# A nanobody on the helical face of an archaeal PIN domain

The surface covered by this nanobody was a largely helical patch on an archaeal PIN domain-containing protein. It combined hydrophobic side chains, mostly leucines and phenylalanines, with several lysines, which offer a binder both a charged tip and a long aliphatic stem to lean against.

Target sequence: MIVIDTSALCKFLLKEEGWRDVVPYLQPESDVHAVDMLLTETTNVIWKNVRIYGNFGREDGEKLLGALELLVDKGVITIEENQKYLRRAFELSVEGGIAIYDALFIAQAEALHATLVTCDEKQGKIAEKLGVSVVLL

Starting nanobody: EVQLVESGGGLVQPGGSLRLSCAASGYSLEYDDPGWYRQAPGKGREFVAAISLIGITDYADSVKGRFTISRDNSKNTVYLQMNSLRAEDTAVYYCAAENIAMPGDIYWGQGTQVTVSS

The predicted pose of the binder on its target:
């Protein structure tokens, strides 16, 4: 069982360098979970690429949003409400000196006894220090 | 039933051009990252080119600048334009498709022969 964060999902979705390294962790046997913050943050990344960075147009942004929706609708990623983890995420964010939205993924991984899959080295080190198993891509 | 059918292979002289097509049936390529692989006799299947659902392309170094991958979702088809063909491009070319919702699960076509010889 794994928890995937926004950095790892976006690496796959946007075909960033090394994106194939994410593929093994999106298999059915990985039993992939995320908090619903994943959806908001990924949508924000797509929006920035369209409006701020200009890396692709609105039509392509809509296709990527459709791909995100398909990942959830087909059960590739099981989404949980972040409210379930708020109290623990607050405790971890205070202890680890990290933002609450990052701590939500760590709290979920802790509760599920899951491995956190992330591309964020700082986030990964903090998660390990808090006792969560980590795969850093 | 999902089928990928390649066409456009054949015999061509060095320096010539061919355009391969791969049409999908029973399956929509809209949310796929389709691509092309090739296999020469006695060798393993090697990556040639891929194109993402938003048109981001990737090429093997050996074909970069000579080959162009494209897609037409309205025809459910992916293309490989092969220019400046060389003898080492001789192979069976396979269409491949990987759906975003089934990462790592690749559907393969049956292949089309490309032969480059004088």

Numbering runs sequentially along each chain, without an antibody scheme. In the starting model, CDR1 laid Tyr31 over target Gly66, Ala67 and Leu70 and paired Asp33 with target Lys15. From CDR2, Ser52 met the same lysine, Leu53 rested on target Lys63, and Ile54 sat among target Phe56, Asp60, Lys63 and Leu64. CDR3 contributed Ile100, Ala101 and Pro103.

The structures and outcomes were all computed rather than measured, with each effect resting on how a predicted interface was rated. Each variant was made from the working design, the best one up to that point.

## 1. p.Leu53Trp

Judged against the starting nanobody, the p.Leu53Trp variant had a far looser predicted hold on the target. Leucine at this CDR2 position had rested against target Lys63, whereas with tryptophan the binder could not be placed reliably. The indole may have been too bulky for the space, and leucine was kept.

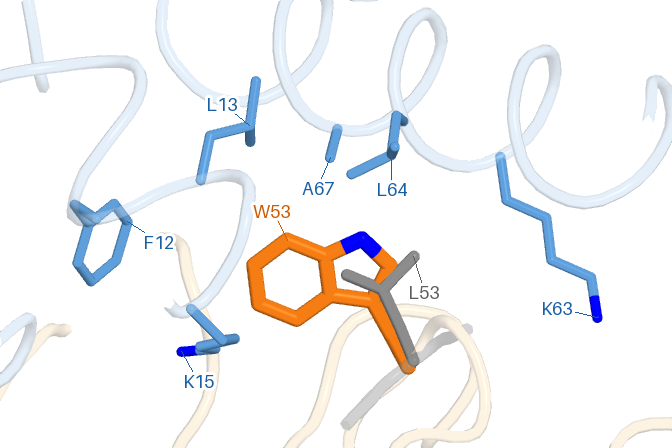
The p.Leu53Trp site near target Lys63, Leu64 and Ala67, with the old side chain in gray, the new one in orange and target residues in blue. In every panel, a dashed line is a polar contact in that particular model; the discussion ignores those that don't recur across predictions.

## 2. p.Tyr31Asn

In the p.Tyr31Asn variant, the modelled interaction was weakened. The CDR1 tyrosine had covered target Gly66, Ala67 and Leu70, while asparagine found no lasting contact. Glycine and alanine leave a flat stretch of helix that suits a ring, and a short amide probably could not cover it. Tyrosine stayed.

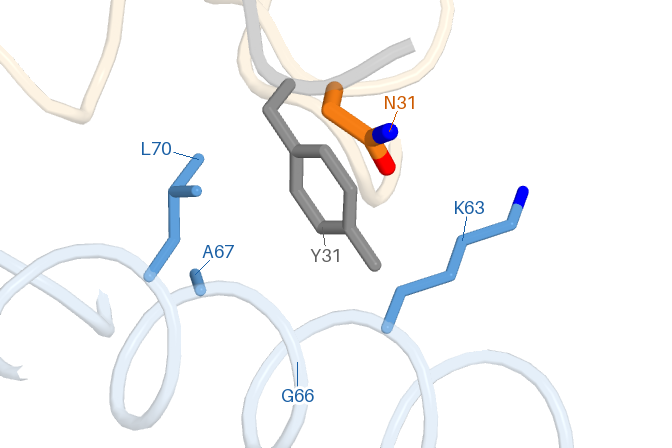
The p.Tyr31Asn replacement beside target Gly66, Ala67 and Leu70.

## 3. p.Asn99His

The p.Asn99His replacement in CDR3 was predicted to be favorable, and it entered the working design. Both asparagine and histidine only grazed target Leu70, so the contacts did not explain the gain.

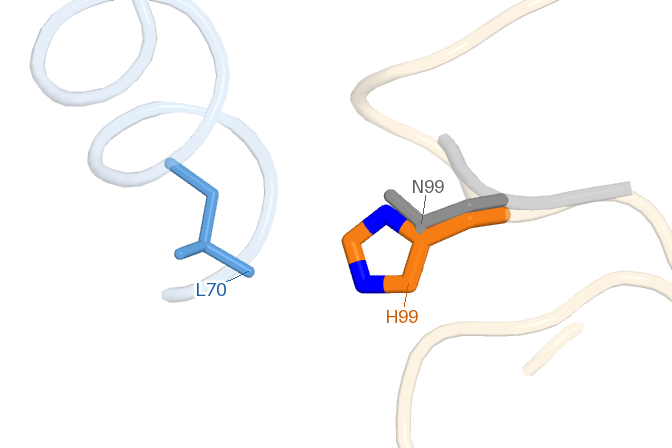
The p.Asn99His replacement beside target Leu70.

## 4. p.Ile56Gln/p.Ile100Val/p.Ile106Phe

With p.Ile56Gln/p.Ile100Val/p.Ile106Phe, the computed hold was firmer than that of the working design, and all three were carried forward. In CDR2, Ile56 had merely brushed target Leu14 and Lys15. Glutamine made a hydrogen bond to the Leu14 backbone and lay against Lys15. In CDR3, Val100 kept the isoleucine's contacts with target Phe12 and Ala67 but gave up Leu13, while Phe106 just reached target Arg20, where Ile106 had lacked a regular partner.

The hydrogen bond is an attractive explanation, since an amide can satisfy an exposed backbone group and a hydrocarbon cannot. The replacements came together, however, so none could be credited individually.

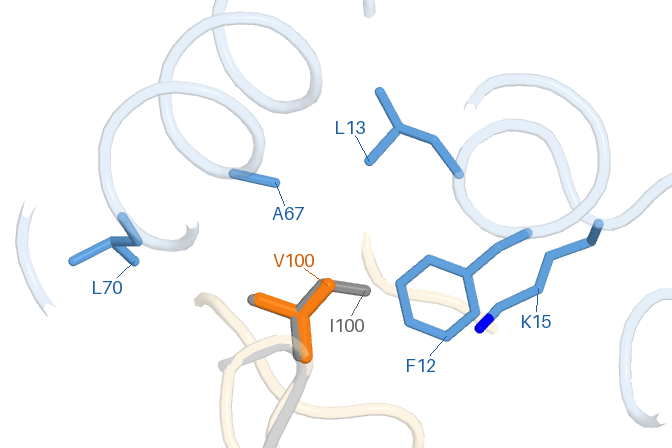
The p.Ile100Val replacement with target Phe12, Leu13 and Ala67.

## 5. p.Leu53Arg

In the p.Leu53Arg variant, the predicted interaction was greatly weakened, and the working design stood. The leucine had been in contact with target Lys63, but arginine yielded no trustworthy model of the complex. A positive charge so close to target Lys63 and Lys15 may have been repelled.

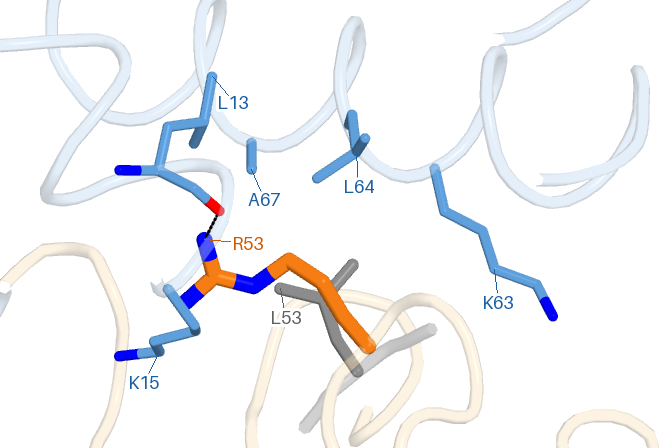
The p.Leu53Arg replacement near target Lys15, Lys63 and Leu64.

## 6. p.Gly104Tyr

The p.Gly104Tyr replacement was computed to be strongly unfavorable and was dropped. The CDR3 glycine had hardly touched target Val23. Tyrosine lay against target Leu26, Gln27 and Pro28, and binder Leu53 picked up target Leu64, but the backbone hydrogen bond between binder Pro103 and target Gln27 disappeared. Making room for the ring probably disturbed the loop at a cost that the extra packing could not repay.

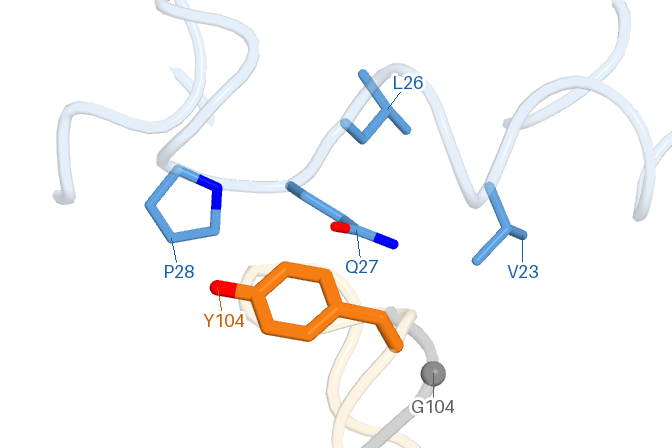
The p.Gly104Tyr replacement with target Val23, Leu26, Gln27 and Pro28.

## 7. p.Ile54Leu

The p.Ile54Leu variant had a much looser modelled grip than the working design, so isoleucine remained. Both isomers reached from CDR2 to target Phe56, Asp60 and Leu64, and the contacts alone did not account for the loss. Isoleucine branches nearer the backbone, which may have given a closer fit or a steadier loop.

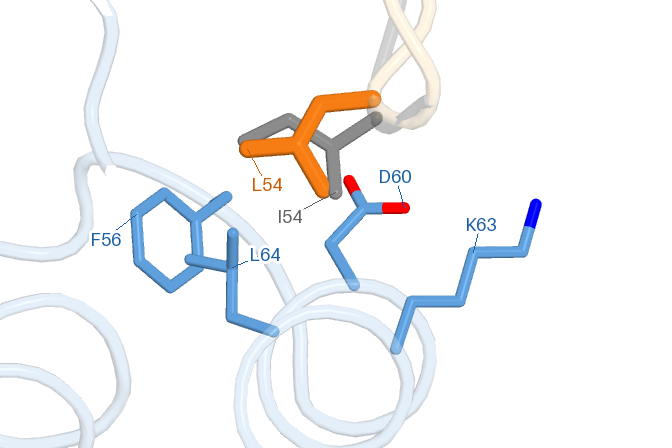
The p.Ile54Leu replacement among target Phe56, Asp60, Lys63 and Leu64.

## 8. p.Leu53Thr

With p.Leu53Thr, the computed interaction was sharply weakened, and the variant was set aside. Threonine still met target Lys63 as leucine had, but neighboring binder Ser52 lost its contact with target Lys15. The likeliest reading is that a short, partly polar side chain supplied too little hydrophobic surface here.

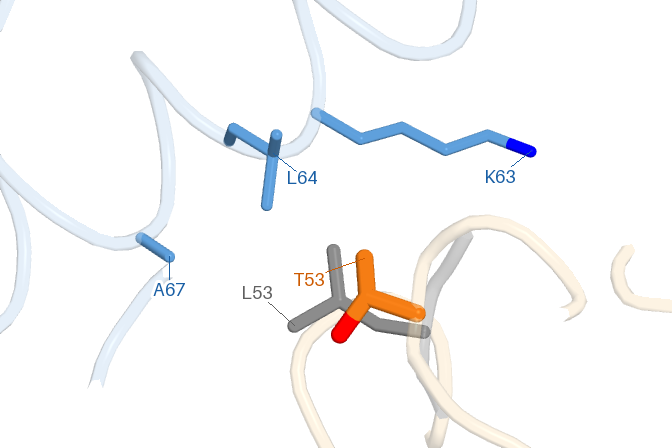
The p.Leu53Thr replacement near target Lys63, Leu64 and Ala67.

## 9. p.Leu53Phe

The p.Leu53Phe replacement had essentially no effect on predicted binding and was not adopted. Phenylalanine kept the contact with target Lys63 and extended to Leu64 and Ala67, while binder Ser52 again parted from target Lys15. Gain and loss may have cancelled. The position seemed to accept a hydrophobic side chain of intermediate size, larger than threonine and smaller than tryptophan.

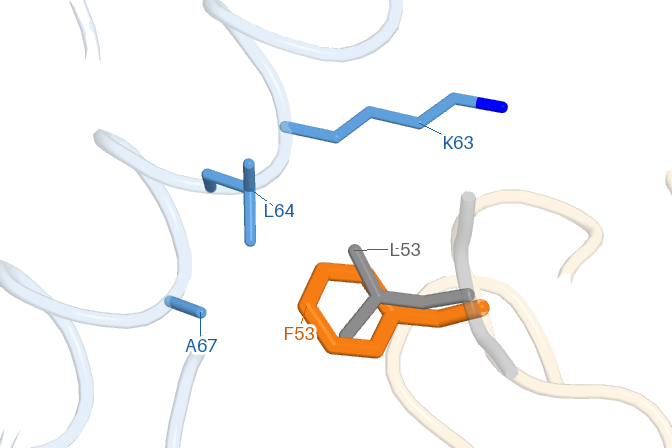
The p.Leu53Phe replacement near target Lys63, Leu64 and Ala67.

## 10. p.Ile54Asn/p.Val100Phe/p.Pro103Val

For p.Ile54Asn/p.Val100Phe/p.Pro103Val, the expected hold was far looser, and the working design was retained. Binder Ile54 had engaged target Phe56, Asp60 and Leu64. Binder Val100 and Pro103 had shared target Phe12, with the valine also on Ala67 and the proline on Val23, Leu26 and, through a backbone hydrogen bond, Gln27. The variant could not be positioned with confidence. Added polarity in CDR2 or crowding in CDR3 could have contributed, but the effects were inseparable.

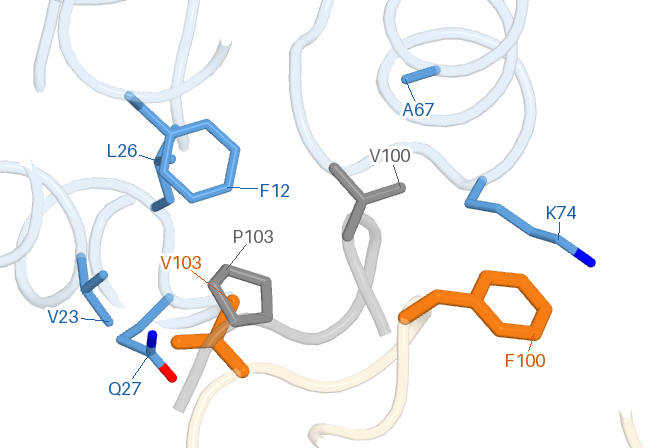
The p.Pro103Val/p.Val100Phe replacements, with the variant laid onto the earlier design's pose, near target Phe12, Val23, Leu26 and Ala67.

## 11. p.Tyr31Asn

When p.Tyr31Asn was made in the updated working design, the predicted interaction was severely weakened. Of the tyrosine's partners, asparagine retained target Leu70 but lost Gly66 and Ala67, and binder Val100 came away from target Phe12. Losses in two backgrounds supported the idea that this stretch of helix needed broad coverage, and tyrosine again stayed.

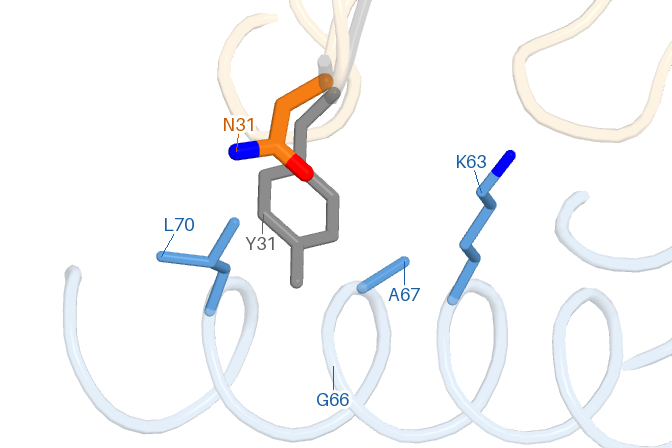
The p.Tyr31Asn replacement with target Lys63, Gly66, Ala67 and Leu70.

## 12. p.Gln56Tyr/p.Pro103Tyr/p.Gly104Thr

The p.Gln56Tyr/p.Pro103Tyr/p.Gly104Thr combination was highly unfavorable in the prediction and was discarded. The binder shifted on the target. Its Tyr56 only skimmed target Leu14, Asn55 and Phe56, forfeiting the glutamine's hydrogen bond. Its Tyr103 left the proline's site around target Phe12 and Leu26 for Lys74 and Val76, and its Thr104 lacked even the glycine's faint contact with target Val23.

Binder Asp58 gained a salt bridge to target Arg20, and binder Asp33 and Leu53 added some packing, but binder Val100 and Ala101 lost target Ala67 and Lys74, respectively. The new contacts apparently did not compensate for a displaced CDR3.

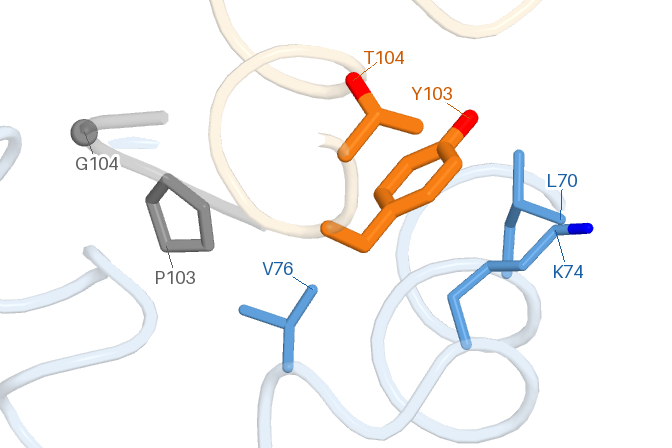
The p.Pro103Tyr/p.Gly104Thr replacements, with the old binder laid onto the new pose, near target Leu70, Lys74 and Val76.

## 13. p.Pro34Leu

Compared with the working design, p.Pro34Leu gave a firmer predicted hold and was carried forward. Neither proline nor leucine at this CDR1 position made a persistent target contact, so any benefit was presumably indirect. Leucine restores a backbone NH and could have improved the nanobody's own packing next to its Asp33.

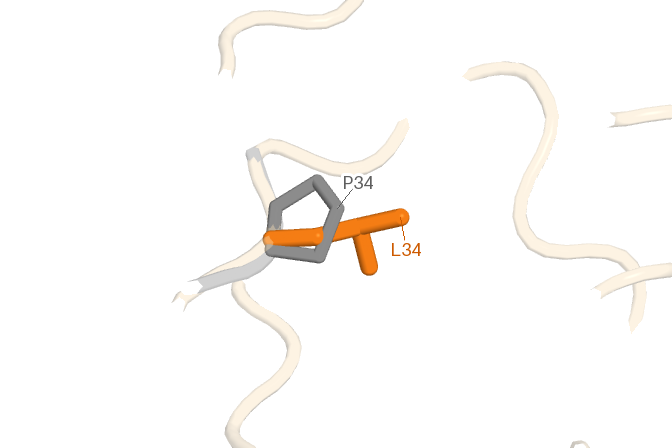
The p.Pro34Leu replacement, with no target residue close enough to be drawn.

## 14. p.Tyr31Phe/p.Ile54Asn/p.His99Asp

In the p.Tyr31Phe/p.Ile54Asn/p.His99Asp variant, the modelled interaction was greatly weakened, and nothing was kept. Beforehand, binder Tyr31 had covered target Lys63, Gly66, Ala67 and Leu70, binder Ile54 had occupied its site by target Phe56 and Leu64, and binder His99 had grazed target Leu70. Afterward no dependable arrangement emerged. Asn54 was a reasonable suspect, given that position's sensitivity even to leucine, but the missing hydroxyl or the new charge could also have mattered.

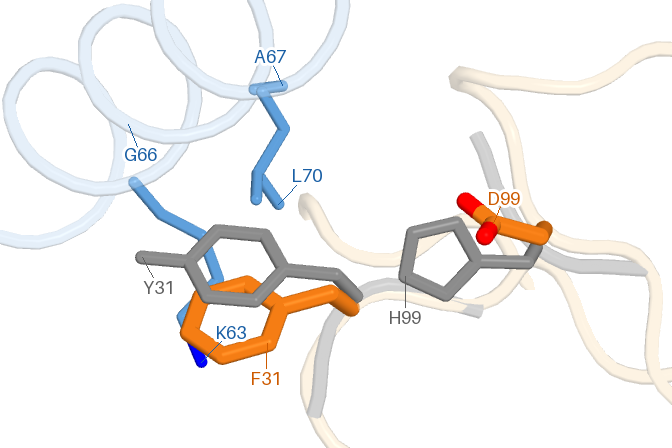
The p.Tyr31Phe/p.His99Asp replacements, with the variant laid onto the earlier design's pose, near target Lys63, Gly66, Ala67 and Leu70.

## 15. p.Pro103Val

On its own, p.Pro103Val was predicted to be unfavorable, so proline stayed. Valine reproduced the packing against target Phe12, Val23 and Leu26 and the backbone hydrogen bond to Gln27. Elsewhere, target Arg20 exchanged its salt bridge with binder Glu98 for one with binder Asp58, and binder Ala101 gained target Leu70. Since the local contacts survived, proline's advantage may have lain in restraining the shape of CDR3.

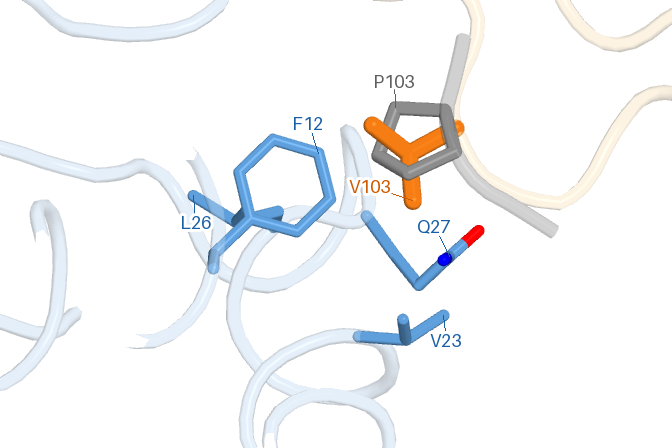
The p.Pro103Val replacement with target Phe12, Val23, Leu26 and Gln27.

## 16. p.Glu30Asp/p.Pro103Asn/p.Phe106Tyr

The p.Glu30Asp/p.Pro103Asn/p.Phe106Tyr variant had a far looser computed hold than the working design and went no further. In CDR1, Asp30 brushed target Lys63 much as glutamate had. In CDR3, Asn103 sustained none of the proline's contacts, and Tyr106 lost the phenylalanine's slight touch on target Arg20. Binder Met102 settled onto target Val23, while the salt bridge from binder Glu98 to target Arg20 broke. A polar amide facing a hydrophobic patch was a plausible cause, though it was not tested alone.

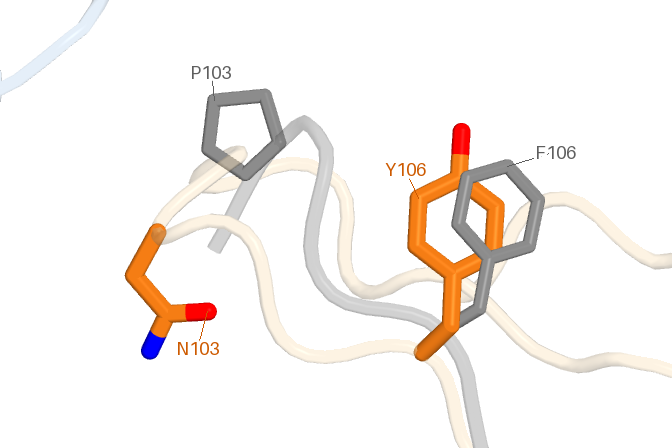
The p.Pro103Asn/p.Phe106Tyr replacements, with the old binder laid onto the new pose and no target residue close enough to be drawn.

## 17. p.Glu30Asp/p.Leu53Phe/p.Asp105Asn

With p.Glu30Asp/p.Leu53Phe/p.Asp105Asn, the predicted interaction was preserved at about the same level, leaving the working design unchanged. Binder Asp30 and Phe53 each made a backbone hydrogen bond to target Lys63, which the glutamate had only brushed and the leucine had leaned on. The ring also lay against target Lys63, Leu64 and Ala67. In CDR3, Asn105 just reached target Gln27, whereas aspartate had had no consistent partner. The added contacts brought no evident net benefit.

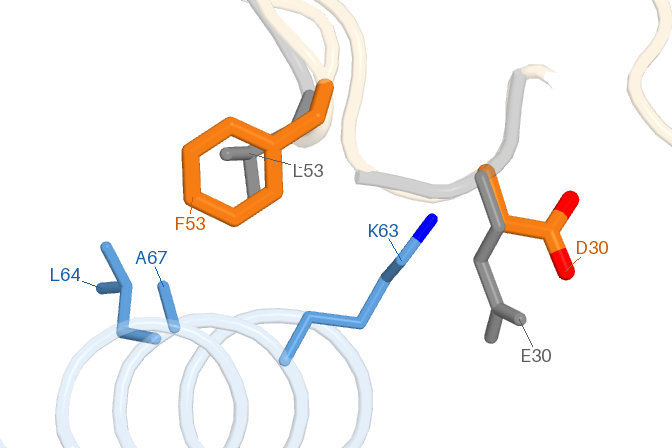
The p.Leu53Phe/p.Glu30Asp replacements near target Lys63, Leu64 and Ala67.

## 18. p.Ala101Tyr

The p.Ala101Tyr replacement was about neutral for computed binding, and alanine was retained. Both side chains rested on target Lys74. The much larger ring found no additional partner, which suggested that this CDR3 position had room to spare but little to gain from it.

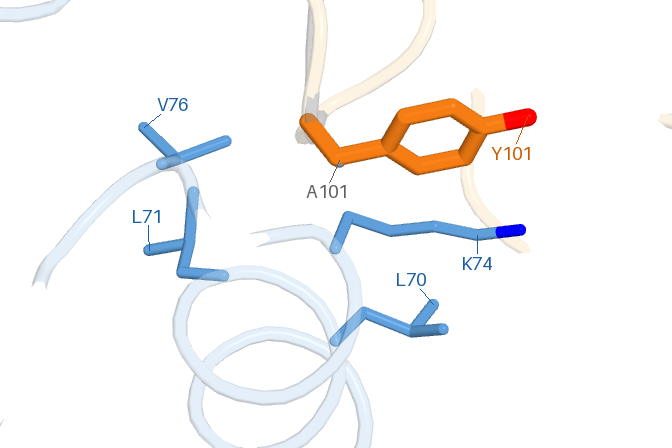
The p.Ala101Tyr replacement near target Leu70, Leu71, Lys74 and Val76.

## The resulting design and the target's preferences

The best design overall was variant 13, which carried p.Pro34Leu/p.Ile56Gln/p.Asn99His/p.Ile100Val/p.Ile106Phe. Its interface was modelled with confidence, and its predicted binding was far better than that of the starting nanobody.

Final sequence: EVQLVESGGGLVQPGGSLRLSCAASGYSLEYDDLGWYRQAPGKGREFVAAISLIGQTDYADSVKGRFTISRDNSKNTVYLQMNSLRAEDTAVYYCAAEHVAMPGDFYWGQGTQVTVSS

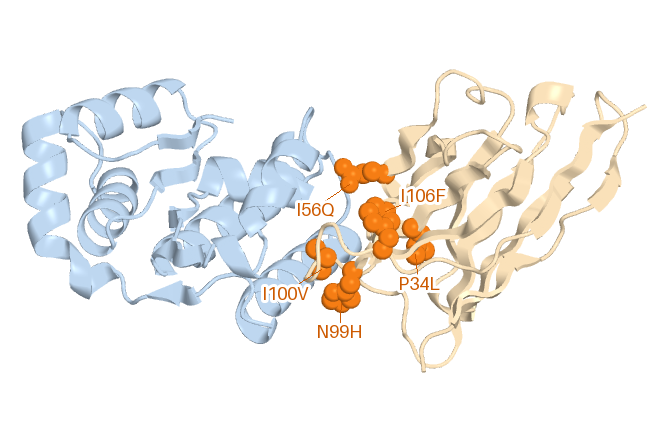
The whole final complex, with the target in pale blue, the binder in pale orange and the side chains that differ from the start as orange spheres.

The predictions favored closely fitted hydrophobic contacts from all three loops. In CDR1, that meant the ring of Tyr31 over target Gly66, Ala67 and Leu70. In CDR2, it meant leucine or phenylalanine at position 53 against target Lys63, and isoleucine at 54 beside target Phe56 and Leu64. In CDR3, the preferred design placed the compact Val100 and Pro103 on target Phe12, followed by glycine at 104, while position 101 accepted alanine or tyrosine.

Polar contacts completed the favored interface: salt bridges from binder Asp33 and Glu98 to target Lys15 and Arg20, respectively, and hydrogen bonds from binder Gln56 to the target Leu14 backbone and from the binder Pro103 backbone to target Gln27. Binder Leu34 and His99 were also preferred, despite little or no direct contact.

The predictions argued against tryptophan, arginine or threonine at binder position 53, asparagine at 31, even the conservative leucine at 54, the loss of proline at 103 and a bulky ring at 104. On this surface, they favored keeping the fit of the existing loops over adding contacts with larger side chains.